User: The target is 4a-hydroxytetrahydrobiopterin dehydratase from Chlorarachniophyceae.

Target sequence: MDSLKEKKCAACEGLVDALPMEEIQKFVPRVPEWELYEEEKVPKIRRRYRVKNFVEGVKFFNDICEIAESENHHPDLHLEGYQHVTVCIYTHSVRGLTENDFILAAKIDGLQPKLSKYHKSKQAQQTTK

Starting nanobody, numbered sequentially: QVQLQESGGGLVQAGGSLRLSCAASGTIDNPFFEGWYRQAPGKERELVAGILSDGSLYYADSVKGRFTISRDNAKNTVYLQMNSLKPEDTAVYYCAVAKYFRVRPTDEYAYWGQGTQVTVSS

The predicted pose of the binder on its target:
Amino acid sequence: MDSLKEKKCAACEGLVDALPMEEIQKFVPRVPEWELYEEEKVPKIRRRYRVKNFVEGVKFFNDICEIAESENHHPDLHLEGYQHVTVCIYTHSVRGLTENDFILAAKIDGLQPKLSKYHKSKQAQQTTK
Amino acid sequence: QVQLQESGGGLVQAGGSLRLSCAASGTIDNPFFEGWYRQAPGKERELVAGILSDGSLYYADSVKGRFTISRDNAKNTVYLQMNSLKPEDTAVYYCAVAKYFRVRPTDEYAYWGQGTQVTVSS
């Protein structure tokens, strides 16, 4: 299976349709830290982070900026409450998801922002130290 | 506020079948995901099957062809029919309702049941 992280986002203005849910379901397991959700009937993906502090959140956004500019595909970036980052991705022109959204998510997963000690998957929390 | 109650777990021989039920009480505003996770001792909780808001179904590869998820809207209940059970299916099974679909579960933004034990003997 080809790695999403190694693909290049395609220029797709006006040339692609949103993925049907059947195809979206095949991509979601390939970016397992991302959640699929719906906002005003538009399917989107997001990943939440609890970064170490505000400075690390801004540094993380700069790292994401470099990827997004290189791929010519841009997420929504939210930094709230000092350390709570949410990265949201969808393709606005089709009001939904395309392969580019998952390529971008996979590339962002390659970044290593400095996280708060309290940033842990709940799966890990159920396994006592 | 939503409360979820699983039932139908138990001890079964390999090759056997069980049907799990997840009854919901309370009000949920348009869930995006309803489904089942499972957790074996010492392992992380993993996604098993789900129903998305458009009615489409998801199955983990390990259970495709053996498990069937369905919903009875009148009873507000989600079912997991488990056929051809294997010892590897032994786990606590949890139902969940959420406004998102995620392979790796999180406590936030989801409602969880208390779990029901399924034990498959060889």
């Amino acid at each position: 299976m080809d790695s999403l992280k190694e693909k290049k986002c395609a220029a797709c203005e006006g040339l692609v349709d949103a993925l049907p849910m059947e195809e979206i379901q095949k991509f979601v397991p390939r970016v397992p830290e991302w959640e699929l959700y719906e906002e005003e009937k538009v399917p989107k993906i997001r990943r939440r982070y609890r970064v170490k502090n505000f400075v690390e959140g801004v540094k993380f956004f700069n790292d994401i900026c470099e990827i997004a500019e290189s791929e010519n595909h841009h997420p929504d970036l939210h930094l709230e409450g000092y350390q709570h980052v949410t990265v949201c991705i969808y393709t606005h022109s089709v009001r939904g998801l395309t392969e580019n959204d998952f390529i971008l998510a996979a590339k962002i997963d390659g970044l290593q922002p400095k996280l708060s000690k309290y940033h842990k998957s709940k799966q890990a929390q159920q396994t006592t130290k | 506020q939503v409360q979820l109650q699983e039932s139908g777990g138990g001890l079964v021989q390999a090759g056997g079948s069980l049907r799990l039920s997840c009854a919901a009480s309370g009000t949920i505003d348009n869930p995006f995901f309803e489904g089942w996770y499972r957790q074996a001792p010492g392992k992380e909780r993993e996604l098993v099957a789900g129903i998305l808001s458009d009615g489409s179904l998801y199955y983990a590869d390990s259970v495709k062809g053996r498990f069937t998820i369905s919903r009875d809207n009148a009873k507000n209940t989600v079912y997991l029919q488990m056929n051809s059970l294997k010892p590897e299916d032994t786990a606590v099974y949890y139902c969940a309702v959420a406004k998102y679909f995620r392979v790796r579960p999180t406590d936030e933004y989801a409602y969880w049941g208390q779990g029901t034990q399924v034990t498959v003997s060889s």

Every structure and binding outcome here is computed rather than measured.

Does the nanobody's predicted binding weaken or strengthen with p.Tyr100His, p.Phe101Met, p.Thr106Leu and p.Tyr109Trp?

Model: Predicted binding weakens sharply, so the starting nanobody remains the baseline, the best design so far. In its CDR3 loop, Tyr100 rests against target Glu35, while Phe101 contacts target Val28 and Leu36 and pairs backbone to backbone with Leu36. Binder Thr106 and Tyr109 only graze the target. The mutant cannot be placed reliably, and no single mutation can be blamed.

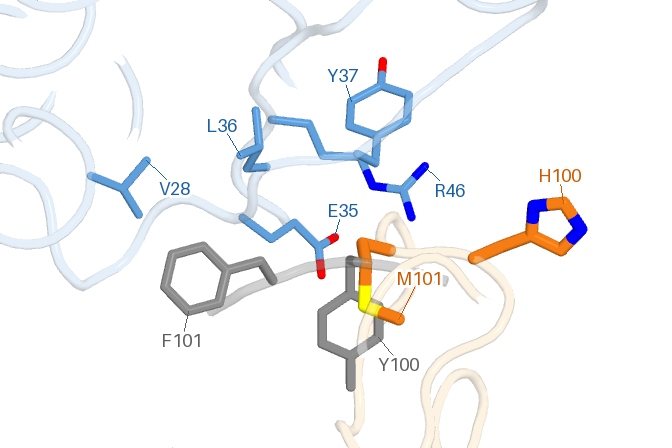
Mutations p.Phe101Met and p.Tyr100His are overlaid on the baseline pose, with old side chains gray, new ones orange and target residues, including Val28, Glu35 and Leu36, blue. Dashes in these pictures mark polar contacts in a single prediction; the text counts only contacts that most of the models share.

User: Does p.Phe101Tyr favour binding or disfavour it?

Model: It strongly disfavours it in the prediction. Tyrosine adds a hydroxyl to the ring that lies against target Val28 and Leu36. A polar group may be costly beside these hydrophobic side chains, though there is no dependable pose to confirm that.

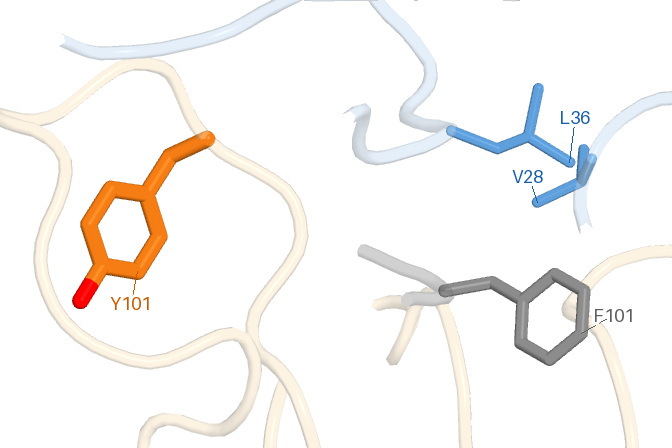
Mutation p.Phe101Tyr is overlaid on the baseline pose beside target Val28 and Leu36.

User: Suppose p.Phe101Leu were present. Would the nanobody become a poorer binder?

Model: Yes, a much poorer one is predicted, with no clear docking arrangement. Leucine is hydrophobic but smaller and branched, so in this sequence it may fail to replace the ring's contact with target Val28 and Leu36.

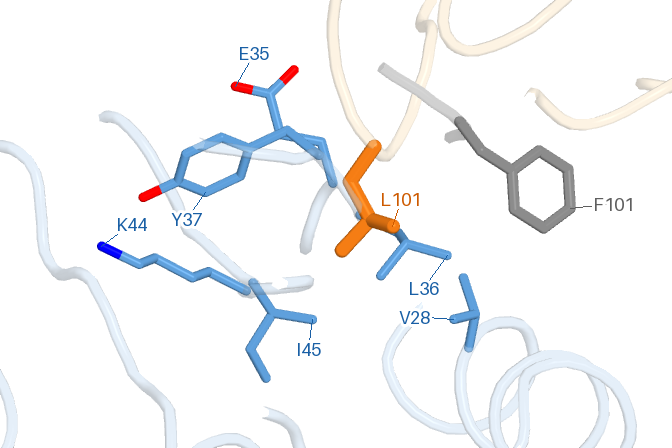
Mutation p.Phe101Leu is laid onto the baseline pose near target Val28 and Leu36.

User: Does p.Leu52Tyr weaken or strengthen binding?

Model: It greatly weakens modelled binding. Binder Leu52, in CDR2, nestles against Met21 and Gln25 on a helical stretch of the target. Tyrosine may be too bulky there, but the mutant's placement is too uncertain to tell.

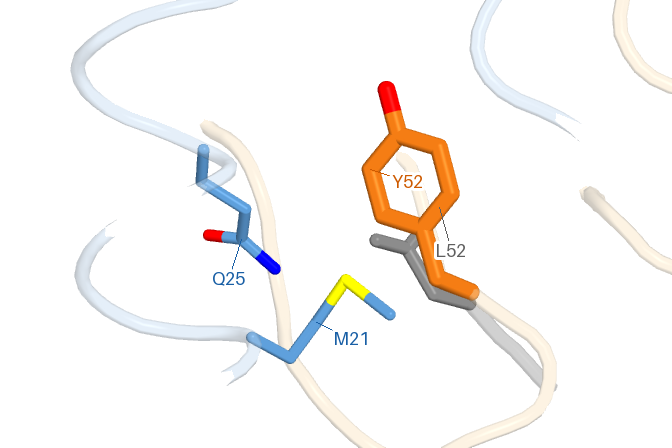
Mutation p.Leu52Tyr is superimposed on the baseline pose beside target Met21 and Gln25.

User: Do p.Tyr100Phe, p.Phe101Tyr, p.Pro105Gly and p.Asp107Ser together favour binding or disfavour it?

Model: They heavily disfavour predicted binding, and no trustworthy pose emerges. Binder Pro105 and Asp107 originally just brush the region around target Lys122. Since p.Phe101Tyr is damaging alone, it could account for the loss, leaving little to learn about the others.

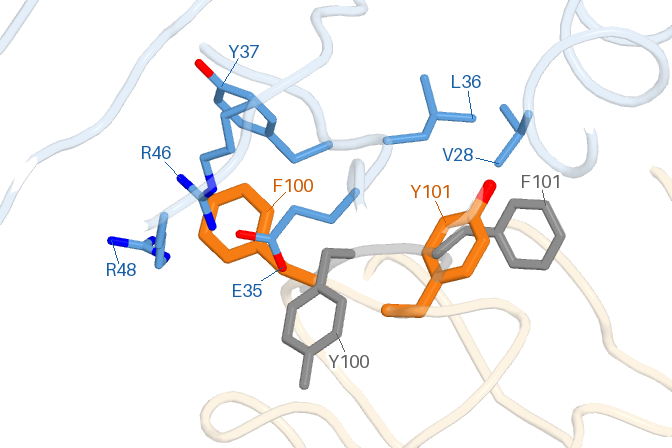
Mutations p.Phe101Tyr and p.Tyr100Phe are overlaid on the baseline pose near target Val28, Glu35 and Leu36.

User: Suppose p.Phe101Tyr came with p.Pro105Asn. Would that make a poorer binder?

Model: Yes, a far poorer one is expected, again without a settled pose. Replacing binder Pro105 probably loosens CDR3, but that does not rescue a design with tyrosine at the position facing target Val28 and Leu36.

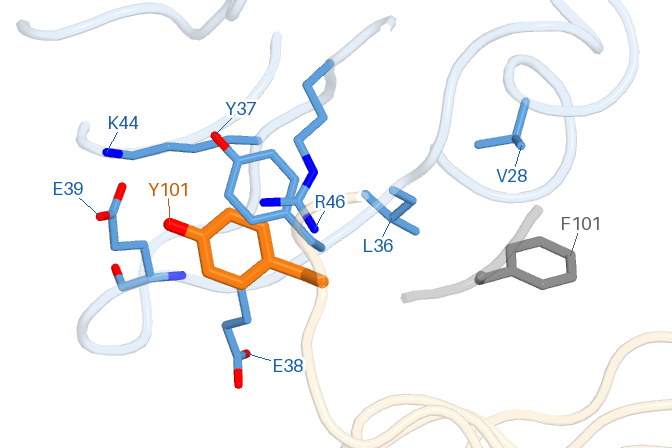
Mutation p.Phe101Tyr is laid onto the baseline pose among target Val28, Leu36, Tyr37 and Glu38.

User: Do p.Phe32Tyr and p.Pro105Arg weaken or strengthen binding?

Model: They weaken computed binding severely. Binder Phe32, in CDR1, lies along the target strand at Leu36, Tyr37 and Glu38. A hydroxyl might disturb that fit, or the new arginine might repel target Lys122. With paired mutations and no reliable structure, the cause stays open.

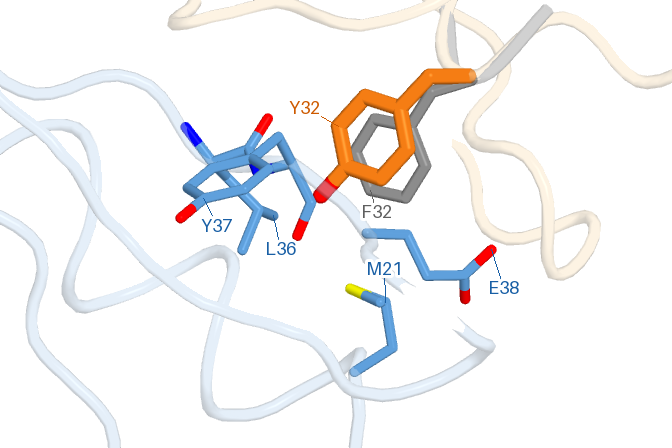
Mutation p.Phe32Tyr is overlaid on the baseline pose beside target Met21, Leu36, Tyr37 and Glu38.

User: Does p.Arg102Ser favour binding or disfavour it?

Model: It favours predicted binding, and this design becomes the baseline. Binder Arg102 forms a salt bridge with target Glu33, hydrogen-bonds to its backbone and leans on target Glu35. Serine keeps only the Glu35 contact, and binder Val103 loses touch with target Val28. These losses do not explain the gain; perhaps a small side chain lets the loop settle more easily.

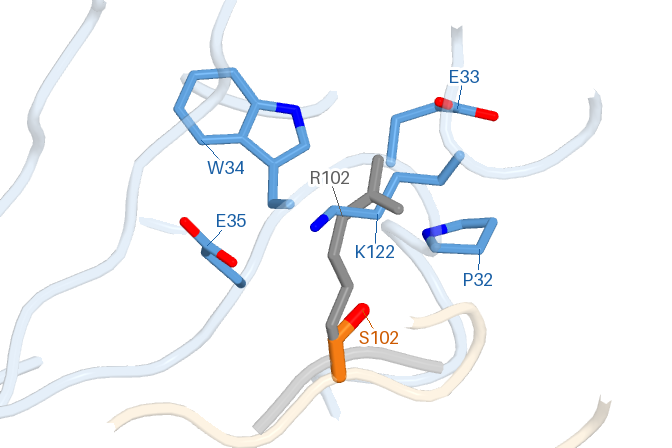
Mutation p.Arg102Ser is shown with target Pro32, Glu33, Trp34, Glu35 and Lys122.

User: Suppose p.Phe32Lys, p.Ser56His, p.Phe101Val and p.Glu108Asp were added. Would the binder be poorer?

Model: Yes, far poorer by prediction, with no credible pose. The design removes the aromatic rings resting on target Leu36 and replaces binder Ser56, which hydrogen-bonds to target Gln25. Binder Glu108 hardly reaches target Arg48. Lost hydrophobic packing is a plausible cause, but it is not isolated.

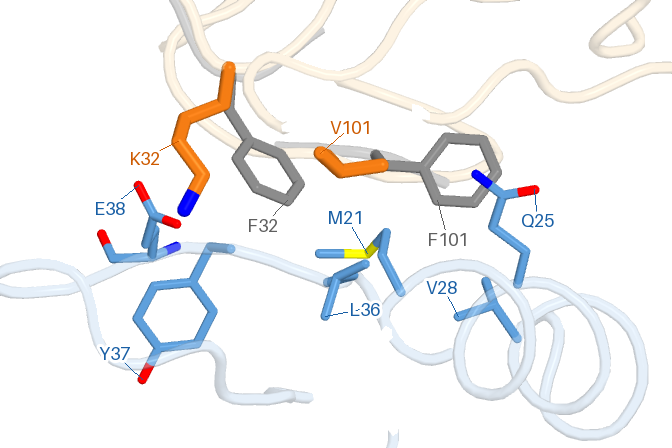
Mutations p.Phe101Val and p.Phe32Lys are superimposed on the baseline pose near target Met21, Val28 and Leu36.

User: Do p.Leu57Gly and p.Ser102Pro weaken or strengthen binding?

Model: They weaken it greatly in the model. Binder position 57 still skims target Gln25, but Pro102 only grazes target Glu35, where serine sits snugly. The nanobody shifts, so its Tyr58 and Val103 leave target Pro29 and its Phe101 stops packing against target Leu36. Proline restricts a backbone and glycine loosens it, so either could reshape its loop.

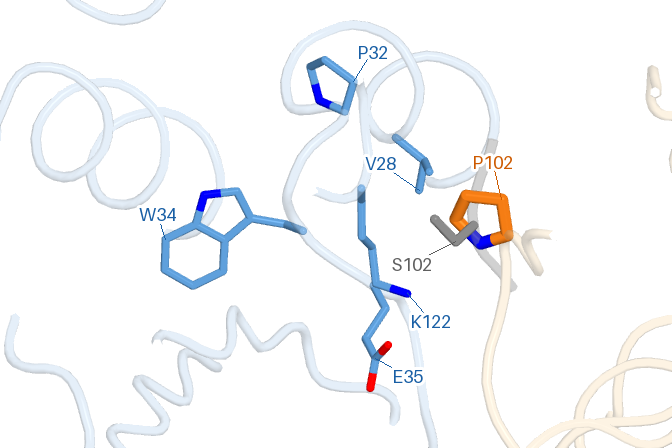
Mutation p.Ser102Pro appears with target Val28, Trp34, Glu35 and Lys122.

User: Do p.Ser53Ile and p.Val103Leu favour binding or disfavour it?

Model: They favour computed binding, and both join p.Arg102Ser in the baseline. Binder Leu103 keeps valine's contacts with target Pro29 and Pro32 and also reaches Val28. Binder Ile53, like the serine before it, scarcely meets target Glu38, while binder Phe32 loses a contact with target Met21. Leucine's longer reach over a hydrophobic patch may explain the gain, though neither mutation is tested alone.

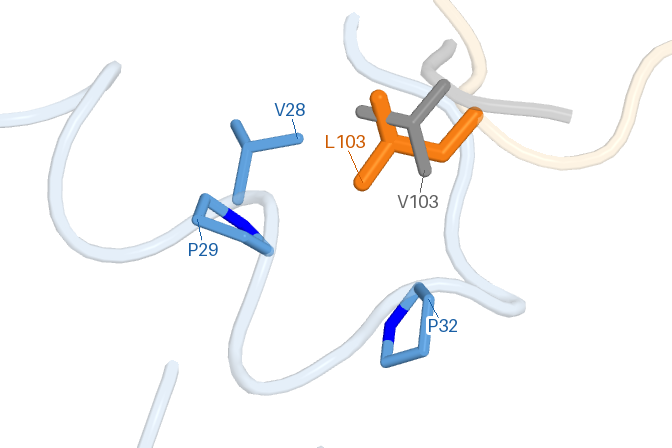
Mutation p.Val103Leu is shown beside target Val28, Pro29 and Pro32.

User: Suppose p.Asp54Trp and p.Phe101Trp were present. Would this be a poorer binder?

Model: Yes, a much poorer one is predicted. In the baseline, binder Asp54 already touches target Met21, and binder Phe101 sits against target Val28 and Leu36. Tryptophan could crowd either site, but the mutant has no convincing pose to show it.

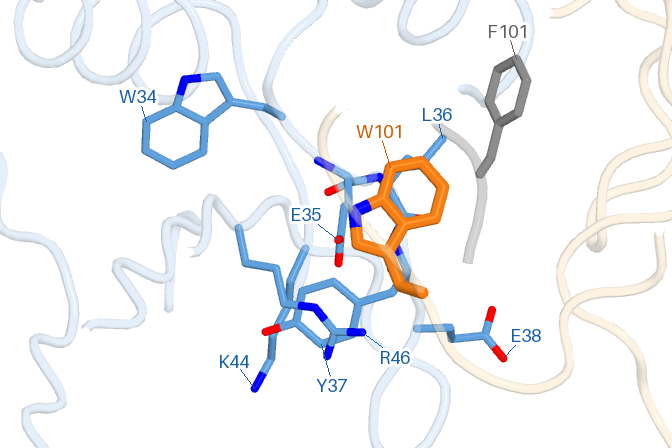
Mutation p.Phe101Trp is overlaid on the baseline pose near target Trp34, Glu35, Leu36 and Tyr37.

User: On this baseline, does p.Phe101Leu weaken or strengthen binding?

Model: It again weakens predicted binding sharply and leaves the docking uncertain. The mutations carried so far apparently do not make up for removing the ring from target Val28 and Leu36.

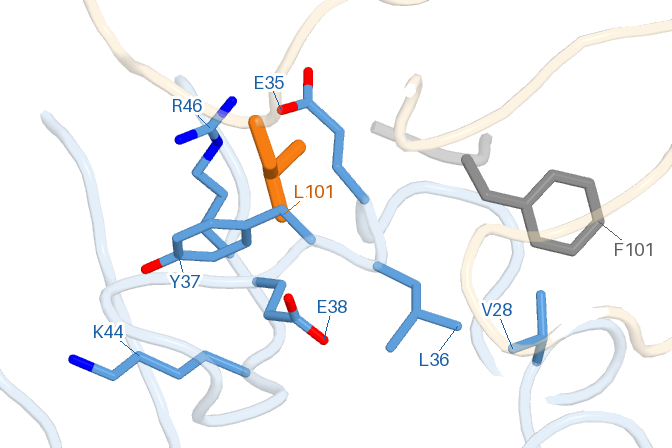
Mutation p.Phe101Leu is laid onto the baseline pose beside target Val28, Glu35 and Leu36.

User: Do p.Ile53Tyr and p.Tyr100Arg favour binding or disfavour it?

Model: They strongly disfavour modelled binding. Binder Ile53 lightly touches target Glu38, and binder Tyr100 rests on target Glu35. Arginine might seem a natural partner for that glutamate, but no reliable pose supports the pairing, and either mutation could be responsible.

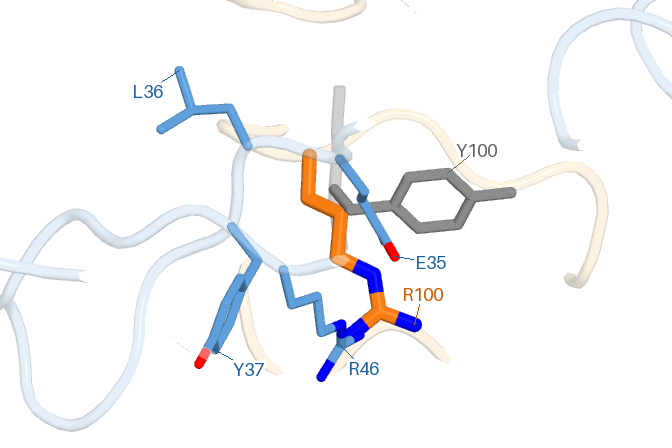
Mutation p.Tyr100Arg appears with target Glu35, Leu36, Tyr37 and Arg46.

User: Suppose p.Pro31Ala and p.Tyr100Val were present. Would the binder be poorer?

Model: Yes, a poorer one is expected, though the drop is less severe. Binder Val100 keeps the contact with target Glu35, and binder position 31 has no consistent contact before or after. The pose moves, and binder Glu108 gains a salt bridge with target Arg48. These contacts do not account for the decline.

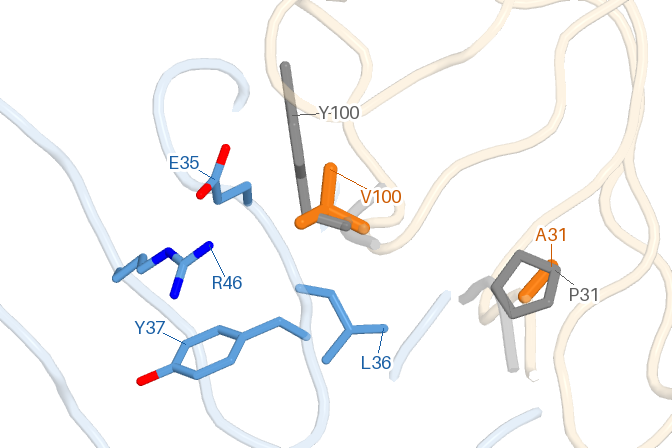
Mutations p.Tyr100Val and p.Pro31Ala are shown with target Glu35, Leu36, Tyr37 and Arg46.

User: Do p.Leu57Phe, p.Tyr100Val, p.Phe101Leu and p.Thr106Ser weaken or strengthen binding?

Model: They strengthen predicted binding, and all four enter the baseline. Binder position 57 goes from skimming target Gln25 to making a backbone hydrogen bond with it. Binder Val100 touches target Tyr37 as well as Glu35. Binder Leu101 lacks the ring's contact with target Val28 but keeps the packing and backbone pairing with Leu36. Binder position 106 still has no lasting contact.

Leu101 fares badly alone, and Val100 also occurs in a losing design, so their effects seem to depend on context. The neighbours may adjust to the strand together, or Phe57 may compensate, but none earns the credit individually.

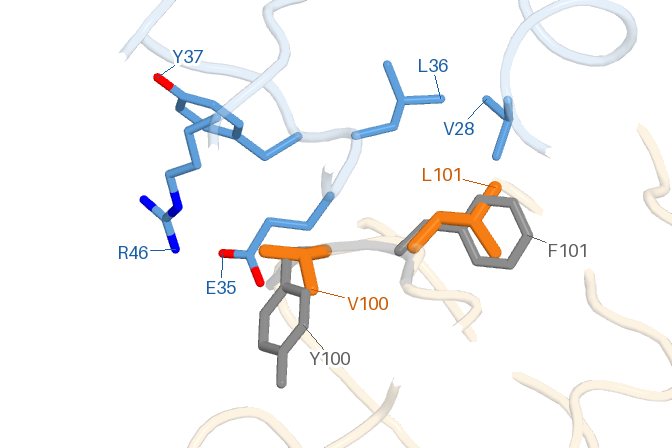
Mutations p.Phe101Leu and p.Tyr100Val appear beside target Val28, Glu35, Leu36 and Tyr37.

User: Which design is best overall?

Model: That last one, which is predicted to bind far better than the start and has a confidently modelled interface. It carries p.Ser53Ile, p.Leu57Phe, p.Tyr100Val, p.Phe101Leu, p.Arg102Ser, p.Val103Leu and p.Thr106Ser.

Final sequence: QVQLQESGGGLVQAGGSLRLSCAASGTIDNPFFEGWYRQAPGKERELVAGILIDGSFYYADSVKGRFTISRDNAKNTVYLQMNSLKPEDTAVYYCAVAKVLSLRPSDEYAYWGQGTQVTVSS

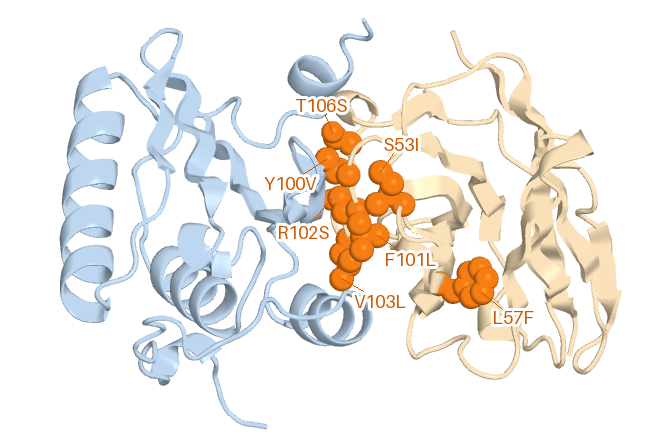
The final complex shows the target in pale blue and the binder in pale orange, with side chains that differ from the start as orange spheres.

User: What does this target want from a binder?

Model: The predictions favour hydrophobic side chains along the target strand from Glu35 to Glu38, supplied by binder Phe32, Ile53, Val100 and Leu101, with backbone pairing between Leu101 and target Leu36. Nearby, they favour a small serine at binder position 102 and a design with leucine at 103 over target Pro29 and Pro32, while binder Arg104 retains its salt bridge with target Glu33. On the helical side, binder Leu52, Asp54 and Tyr58 cover target Met21 and Gln25, and binder Ser56 and Phe57 hydrogen-bond to that glutamine.

In the binder, the predictions argue against tyrosine at 52 or 101, and against leucine at 101 as a lone mutation. Designs that replace Phe32, put tryptophan at 54 and 101, or combine Gly57 with Pro102 also fare badly, although those warnings rest on combined mutations.